# Editing a nanobody against Acinetobacter TusB/DsrH

The target is the sulfur relay protein TusB/DsrH from Acinetobacter, or possibly one domain of it.

Target sequence: MSNSTLFLIQGDYSKAASLLTQLQQMATPQDQIVLMAESILLYAEPALESYTLYILKADTDVLPEVKSLPLNIIDYSEFSNLLLQHTRCISLK

Starting nanobody sequence: QVQLVESGGGMVQPGGSLRLSCAASGFTFDYLYSSWVRRAPGKGPEWVSYIIIIIGHIDYADSVKGRFTISRDNAKNTLYLQMNSLKPEDTALYYCARLERPEGFVFEFIWGQGTQVTVSS

Predicted complex (target, then binder):
Amino acid sequence: MSNSTLFLIQGDYSKAASLLTQLQQMATPQDQIVLMAESILLYAEPALESYTLYILKADTDVLPEVKSLPLNIIDYSEFSNLLLQHTRCISLK
Amino acid sequence: QVQLVESGGGMVQPGGSLRLSCAASGFTFDYLYSSWVRRAPGKGPEWVSYIIIIIGHIDYADSVKGRFTISRDNAKNTLYLQMNSLKPEDTALYYCARLERPEGFVFEFIWGQGTQVTVSS
């Protein structure tokens, strides 16, 4: 169903500015984002405000506070389904 | 151009074993996800097993857990599904799906044509 691109953001937090810039240049409003590993620290960035964001449940140990926020926290099975729903995927590191 | 070719299907008696292969041909830099999906007669698609390579995670549908094993051989660029203790309910067309990067920065889903598995006495 989805013609949108799924973006996987996996970079070190030290690369945040570069990752957000690349994302803003490449993404369209319907594209969806998975924040992974250290990149979950970007969850509140203004640049990401207009996108649907996903965070892996396994990564929430990096920032436990996100468990109590109205965020899309997904397990690996849900991540697999998300990948299968998109025809295109871009990994930014 | 990457193409996926499944093989290893066939007819087998209940309790038997088969090993499905999904070979990728053509150039690809890498892939980050692969799965086996099956479609039984008169039913919609059902995922069977997957590998999420970027995080190193493998899982199986409850209906096949303990009987099926997904694996890969990177040197041959081939995904496998070892199917043991086959049941009539496993009868289906089995598809390989892989998220490949044949050029550029974009990963694209590529699907095989499927290989038929029929389990009957």
């Amino acid at each position: 169903m989805s013609n949108s691109t799924l973006f996987l953001i996996q970079g070190d937090y030290s690369k945040a500015a570069s990752l957000l810039t690349q994302l803003q240049q490449m993404a369209t409003p319907q594209d969806q984002i998975v924040l992974m590993a250290e990149s979950i620290l970007l969850y509140a960035e203004p640049a990401l405000e207009s996108y649907t964001l996903y965070i892996l449940k396994a990564d929430t140990d990096v920032l436990p506070e996100v468990k109590s926020l109205p965020l899309n926290i997904i397990d690996y099975s849900e991540f697999s389904n998300l990948l299968l729903q998109h025809t295109r995927c871009i990994s930014l590191k | 151009q990457v193409q996926l070719v499944e093989s290893g299907g066939g007819m087998v008696q209940p309790g038997g074993s088969l090993r499905l292969s999904c070979a990728a041909s053509g150039f690809t830099f890498d892939y980050l996800y692969s799965s086996w999906v099956r479609r039984a007669p008169g039913k919609g698609p059902e995922w069977v097993s997957y590998i999420i390579i970027i995080i190193g995670h493998i899982d199986y549908a409850d209906s096949v857990k303990g009987r099926f094993t997904i694996s890969r051989d990177n040197a041959k660029n081939t995904l496998y599904l070892q199917m043991n203790s086959l049941k009539p309910e496993d009868t289906a067309l089995y598809y390989c799906a892989r998220l490949e990067r044949p050029e550029g920065f974009v990963f694209e889903f590529i699907w095989g044509q499927g290989t038929q598995v029929t389990v009957s006495s």

The site includes a target helix bearing Y76, F79, S80, L83 and L84, and the loop and strand that follow, from T87 to S91. All structures and binding changes come from a model's prediction of each variant's interface, not from measurement. Every edit is made to the binder in the working design, the best one so far, which is initially the starting nanobody.

## I52Y

Binder I52, in CDR2, rests against target Y76, F79 and S80. The I52Y variant is predicted to bind far less strongly than the working design. It has no reliable placement on the target, so new contacts cannot be read. Tyrosine may be too bulky for the space beside the helix.

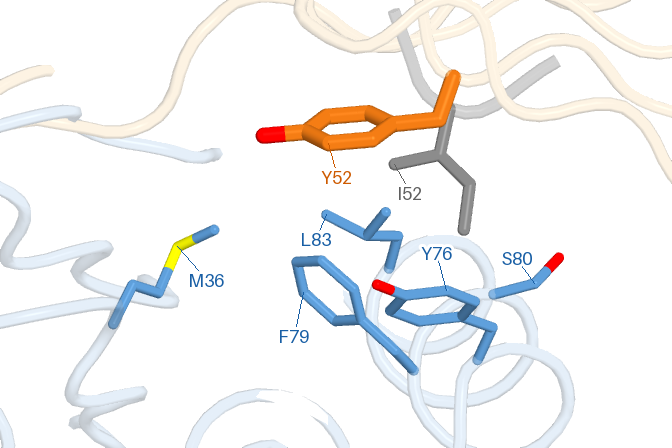
I52Y is laid onto the earlier design's pose, with the old side chain gray, the new one orange and target residues, including Y76, F79 and S80, blue. Dashes in these pictures mark polar contacts in a single prediction; a bond that most other predictions lack is treated as absent in the text.

## I54L and L99I

Binder I54 in CDR2 touches target M36, and binder L99 in CDR3 touches target C89. The call for this pair is that predicted binding is sharply down. No dependable complex emerges. Both edits keep size and hydrophobicity, so side-chain branching may matter at one position or both.

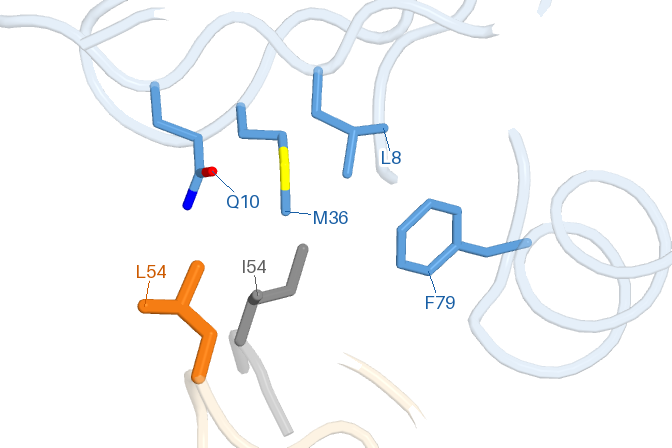
I54L is shown with target L8, Q10, M36 and F79.

## Y50L and F105W

Binder Y50 in CDR2 lies against target S80, while binder F105 in CDR3 only grazes target C89 and I90. The computed verdict is a large loss. The binder's position becomes uncertain, and the effect of removing one ring cannot be separated from that of enlarging the other.

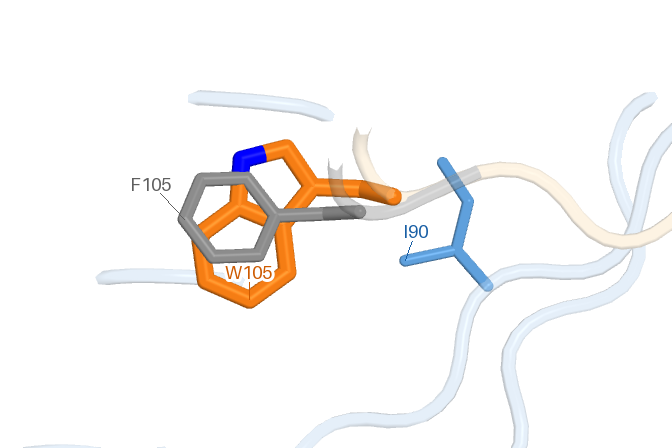
F105W is shown beside target I90.

## Y50H

This design changes only binder Y50, the ring lying against target S80. Relative to the working design, Y50H is predicted to disfavor complex formation strongly. The model offers no trustworthy arrangement to explain why the smaller, more polar ring fares so poorly.

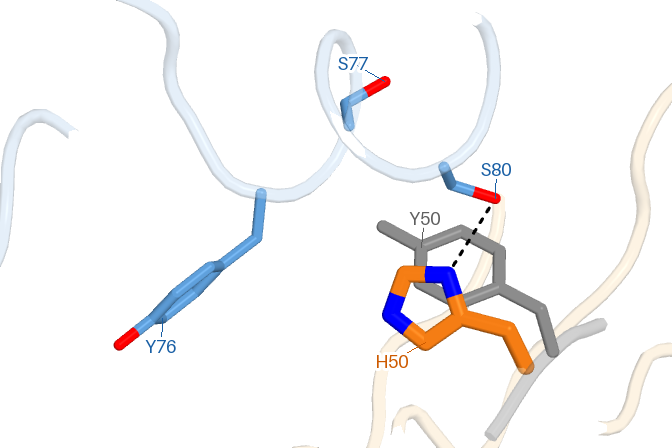
Y50H is shown with target Y76, S77 and S80.

## L32V, Y50Q and L99I

Binder L32 in CDR1 brushes target L8 and C89, while binder Y50 and L99 meet target S80 and C89, respectively. Predicted affinity shows a steep decline from the working design. No contacts can be assigned with confidence. L99I has now appeared in two poor designs, but never alone, so its share is unknown.

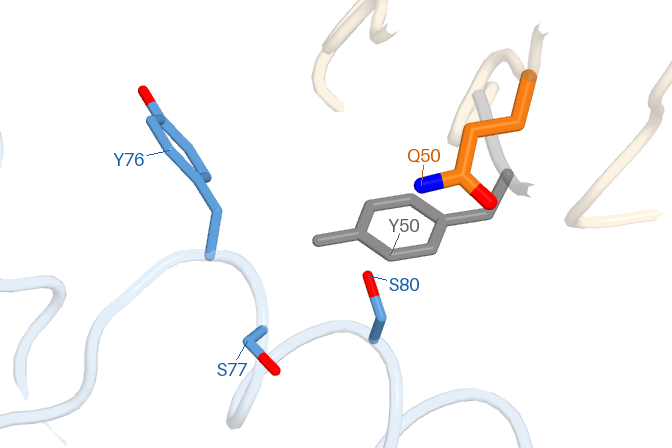
Y50Q is shown with target Y76, S77 and S80.

## L32E and F107N

Binder L32 lightly touches target L8 and C89; binder F107, in CDR3, leans on target C89 and shares a backbone hydrogen bond with it. This variant is expected to bind far more weakly than the working design. Its placement is unresolved. Two hydrophobic side chains become polar, and burying either near this largely nonpolar patch could be costly.

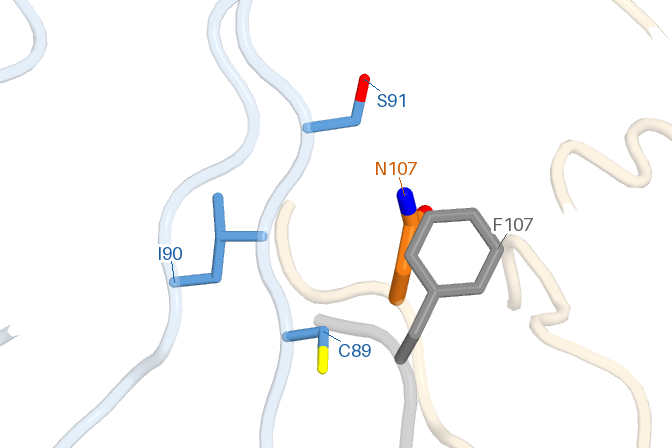
F107N is shown along target C89, I90 and S91.

## H57R

Binder H57, in CDR2, sits against target Y76. With arginine in its place, modelled binding is down by a wide margin. No reliable complex is found. A compact ring may suit the target tyrosine better than a long, flexible, charged side chain.

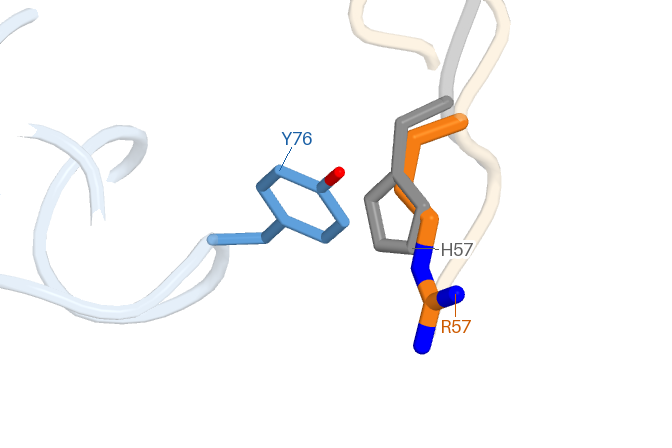
H57R is shown beside target Y76.

## I55P

Binder I55, in CDR2, contacts target Y76 and F79. For I55P, the predicted verdict is a heavy loss. The model cannot place this binder securely. Proline restricts the backbone and removes its amide hydrogen, which may distort a loop that supplies several contacts.

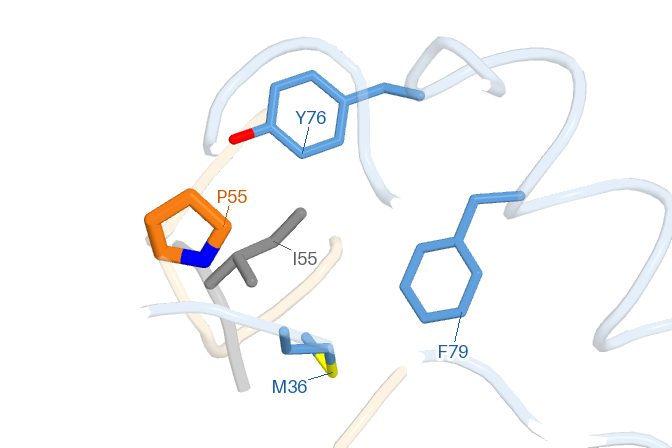
I55P is shown with target M36, Y76 and F79.

## F107D

Binder F107, which touches target C89 and pairs with its backbone, becomes aspartate. The prediction is that this edit greatly disfavors complex formation. The resulting geometry is uncertain. Aspartate could in principle make the same backbone bond, so the likely costs are the lost ring, the added charge or a weaker preference for strand geometry.

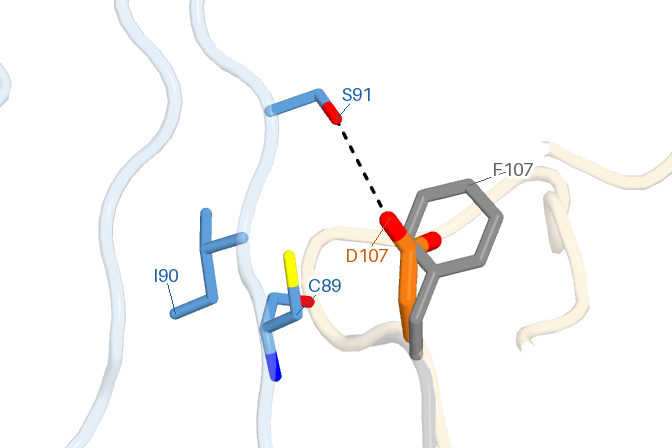
F107D is shown along target C89, I90 and S91.

## H57W

Binder H57, next to target Y76, is replaced by the larger tryptophan. Computed affinity declines from the working design, though less severely than with arginine. Again there is no dependable placement. Keeping an aromatic ring may soften the penalty, but the starting nanobody remains the working design.

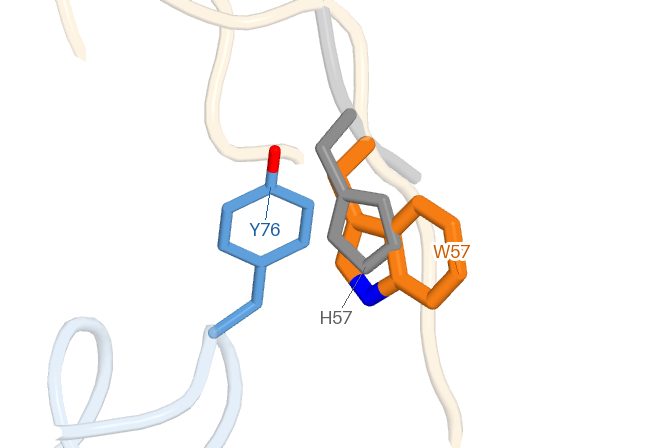
H57W is shown beside target Y76.

## Y50S and F105I

Two binder rings are replaced: Y50, against target S80, and F105, at the fringe of target C89 and I90. The variant is predicted to bind more strongly than the working design, and both edits are carried forward.

Binder S50 hydrogen-bonds to target S80, and binder I105 reaches target M26. Binder framework residue W47 also gains contact with target S77, S80 and L84. The small serine may let the helix approach the framework, while isoleucine may fit the nonpolar surface at target M26. Neither edit can be credited alone.

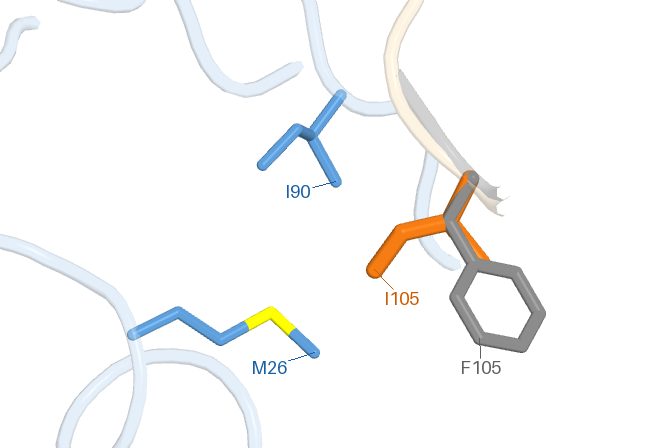
F105I is shown with target M26 and I90.

## F109M

Binder F109, in CDR3, covers target L83 and L84 and makes a backbone hydrogen bond with target T87. The computed verdict on F109M is a gain, and the edit joins the working design.

Binder M109 keeps the same partners and the same bond, so the contacts alone do not explain the improvement. Flexible methionine may settle against the two leucines more comfortably than a rigid ring.

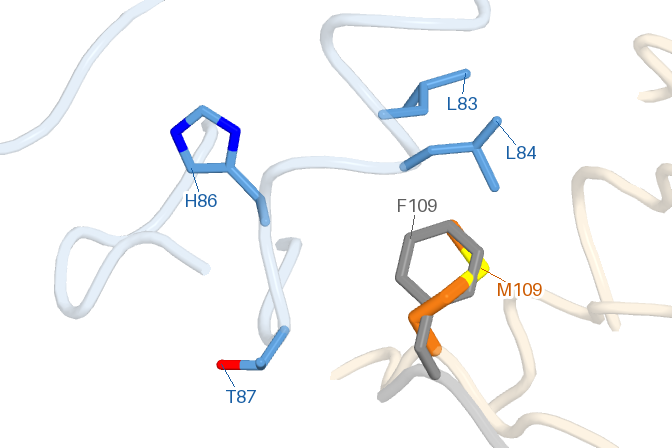
F109M is shown with target L83, L84, H86 and T87.

## S50Y, I55V and P102S

In the working design, binder S50 hydrogen-bonds to target S80, binder I55 touches target L56, Y76 and F79, and binder P102 in CDR3 has no lasting target contact. Together the edits are predicted to favor complex formation, and all three are kept.

The restored Y50 lies against target S77 and S80 and hydrogen-bonds to the S77 backbone. Binder V55 touches only target Y76, and binder S102 remains without a steady partner. Elsewhere, binder I52 gains target Y76, and binder I105 gains target I90 and a backbone bond with target S91. Binder V37 loses target L84, and binder W47 loses target S77 and S80. The binder seems to trade framework contact for longer pairing with the target strand, though the edit responsible is not isolated.

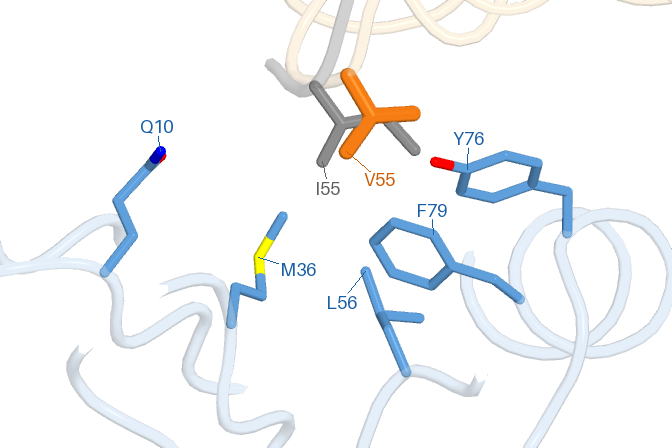
I55V is shown with target Q10, M36, L56, Y76 and F79.

## I105N and M109R

Binder I105 touches target M26 and I90, and binder M109 touches target L83, L84 and T87. Their backbones bond to target S91 and T87, respectively. Predicted affinity shows no real departure from the working design, which is retained.

Both backbone bonds survive. Binder N105 gives up its nonpolar contacts but adds a hydrogen bond to the target S91 backbone. Binder R109 loses target L83 but bonds to the backbone of target L84 and Q85. Binder L99 picks up target L83, while binder Y50 and F107 lose packing against target S77 and S91, respectively. New polar bonds may roughly offset the lost packing.

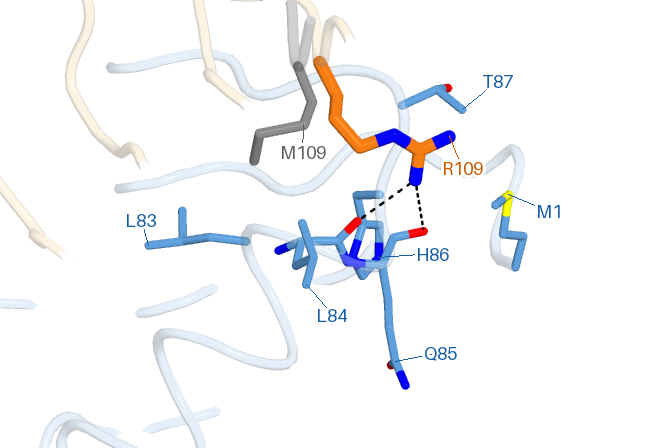
M109R is shown with target M1 and L83 through T87.

## F107W and M109V

Binder F107 now rests on target S91 and pairs with the target C89 backbone. Binder M109 lies over target L83, L84 and T87 and pairs with the T87 backbone. The variant is modelled as binding far less strongly than the working design.

Binder W107 keeps its backbone bond and shifts its contact to target C89. Binder V109 touches only target L84 and loses the bond to T87. Short, branched valine may lack the reach needed here, although the larger tryptophan could also contribute.

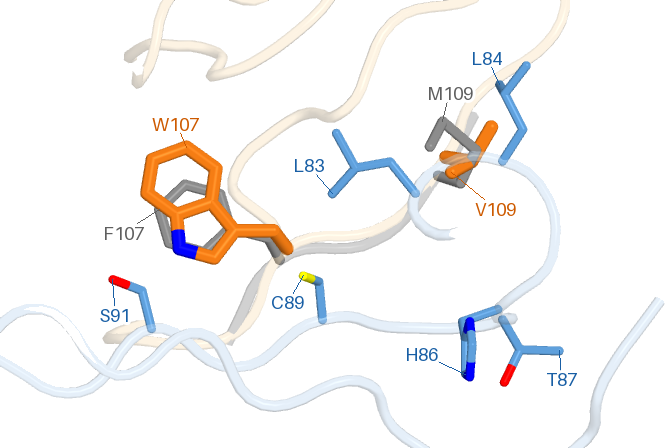
M109V and F107W are shown with target L83, L84, H86, T87, C89 and S91.

## Y33H and Y50F

Binder Y33, in CDR1, hydrogen-bonds to target S80 and contacts target S80, L83 and L84. Binder Y50 meets target S77 and S80 and bonds to the S77 backbone. The call here is that predicted binding is flat, and neither edit is adopted.

Binder H33 reproduces the tyrosine's contacts. Binder F50 loses the hydrogen bond but touches target Y76 as well as S77 and S80, and binder W47 regains target S77. The hydroxyl at position 50 therefore appears dispensable in this setting.

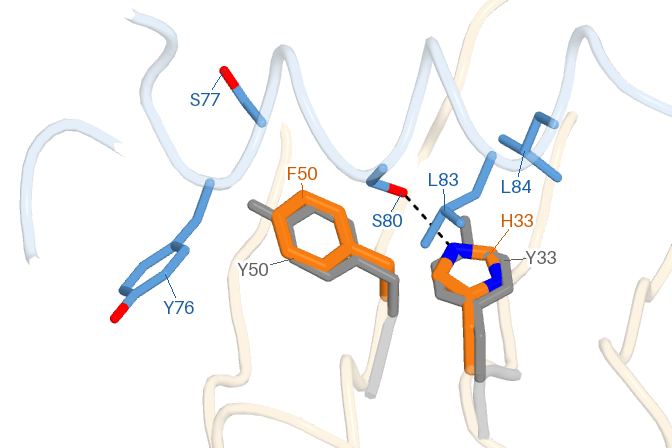
Y33H and Y50F are shown with target Y76, S77, S80, L83 and L84.

## F29S and G56N

Neither binder F29 in CDR1 nor binder G56 in CDR2 makes consistent contact with the target. The modelled verdict is neutral, and the working design stands. The replacements also lack steady contacts, which probably explains the indifference.

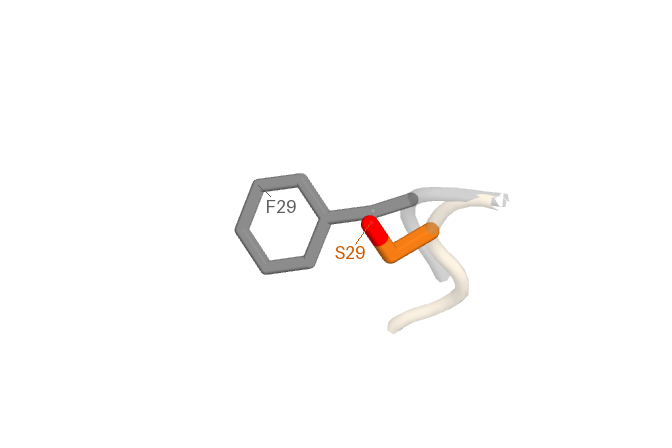
F29S is shown with no target residue near enough to draw.

## E108H

Binder E108, in CDR3, only skims target T87. In the prediction, E108H leaves complex formation essentially unaffected, and it is not carried forward. Binder H108 rests against target R88, but this contact may be too peripheral to add much.

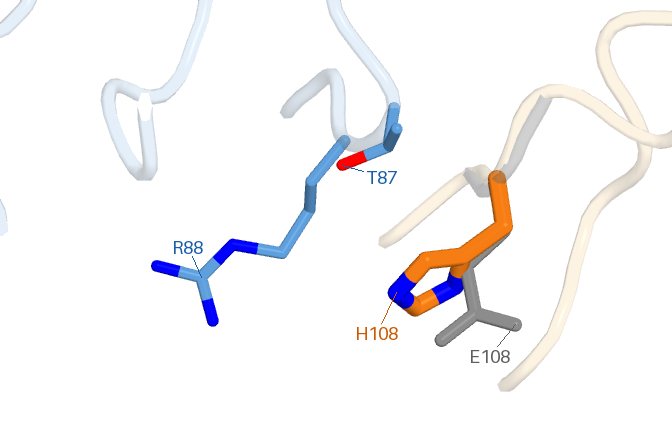
E108H is shown with target T87 and R88.

## Y33H and M109W

Binder Y33 and M109 both touch target L83 and L84, with hydrogen bonds to target S80 and the T87 backbone, respectively. Expected affinity declines greatly from the working design.

Binder H33 keeps target S80 and L83 but loses L84. Binder W109 retains the methionine's contacts and adds bonds to the backbone of target L83 and H86. Binder W47, L99 and E108 gain target L84, L83 and R88, respectively, while binder Y50 loses packing against target S77. These mostly added contacts do not explain the loss. Since Y33H is tolerated alongside Y50F, strain from the bulky tryptophan is a plausible but unproven cause.

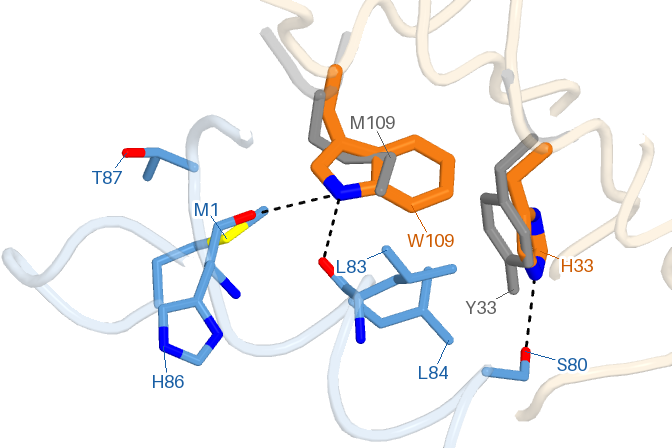
M109W and Y33H are shown with target M1, S80, L83, L84, H86 and T87.

## The design with I55V, P102S, F105I and F109M

The best design overall is the one produced by S50Y, I55V and P102S. It differs from the start by I55V, P102S, F105I and F109M, with position 50 back at tyrosine. Its predicted binding is far better than that of the starting nanobody, and its interface is modelled with confidence.

Final sequence: QVQLVESGGGMVQPGGSLRLSCAASGFTFDYLYSSWVRRAPGKGPEWVSYIIIIVGHIDYADSVKGRFTISRDNAKNTLYLQMNSLKPEDTALYYCARLERSEGIVFEMIWGQGTQVTVSS

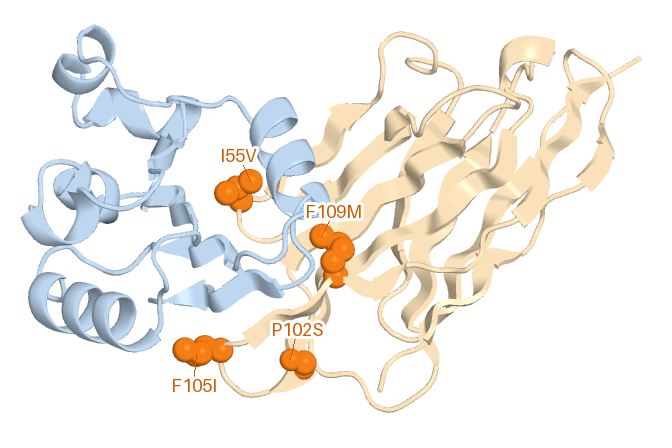
The whole final complex is shown with the target pale blue, the binder pale orange and the side chains that differ from the start as orange spheres.

## What the predictions favor

Along the target strand and the loop before it, the predictions favor a CDR3 that pairs backbone to backbone, with binder I105, F107 and M109 bonding to target S91, C89 and T87. Nonpolar binder L99 and V106 add contact with the same strand. Position 107 does best with phenylalanine among the residues tried. Position 109 appears to need a long, flexible side chain beside target L84: methionine improves on phenylalanine, and arginine is tolerated together with asparagine at 105.

Against the target helix, the predictions favor rings at binder positions 33 and 50 near target S80, although serine at 50 also works alongside F105I. Compact aliphatic residues at binder positions 52, 54 and 55 cover target Y76, F79 and M36, with histidine at 57 beside target Y76.

The predictions argue against tyrosine at binder position 52, proline at 55, arginine or tryptophan at 57, histidine at 50 and aspartate at 107, each tested alone in the starting nanobody. Valine or tryptophan at 109 and asparagine or tryptophan at 107 are also suspect, though they appear only alongside other edits.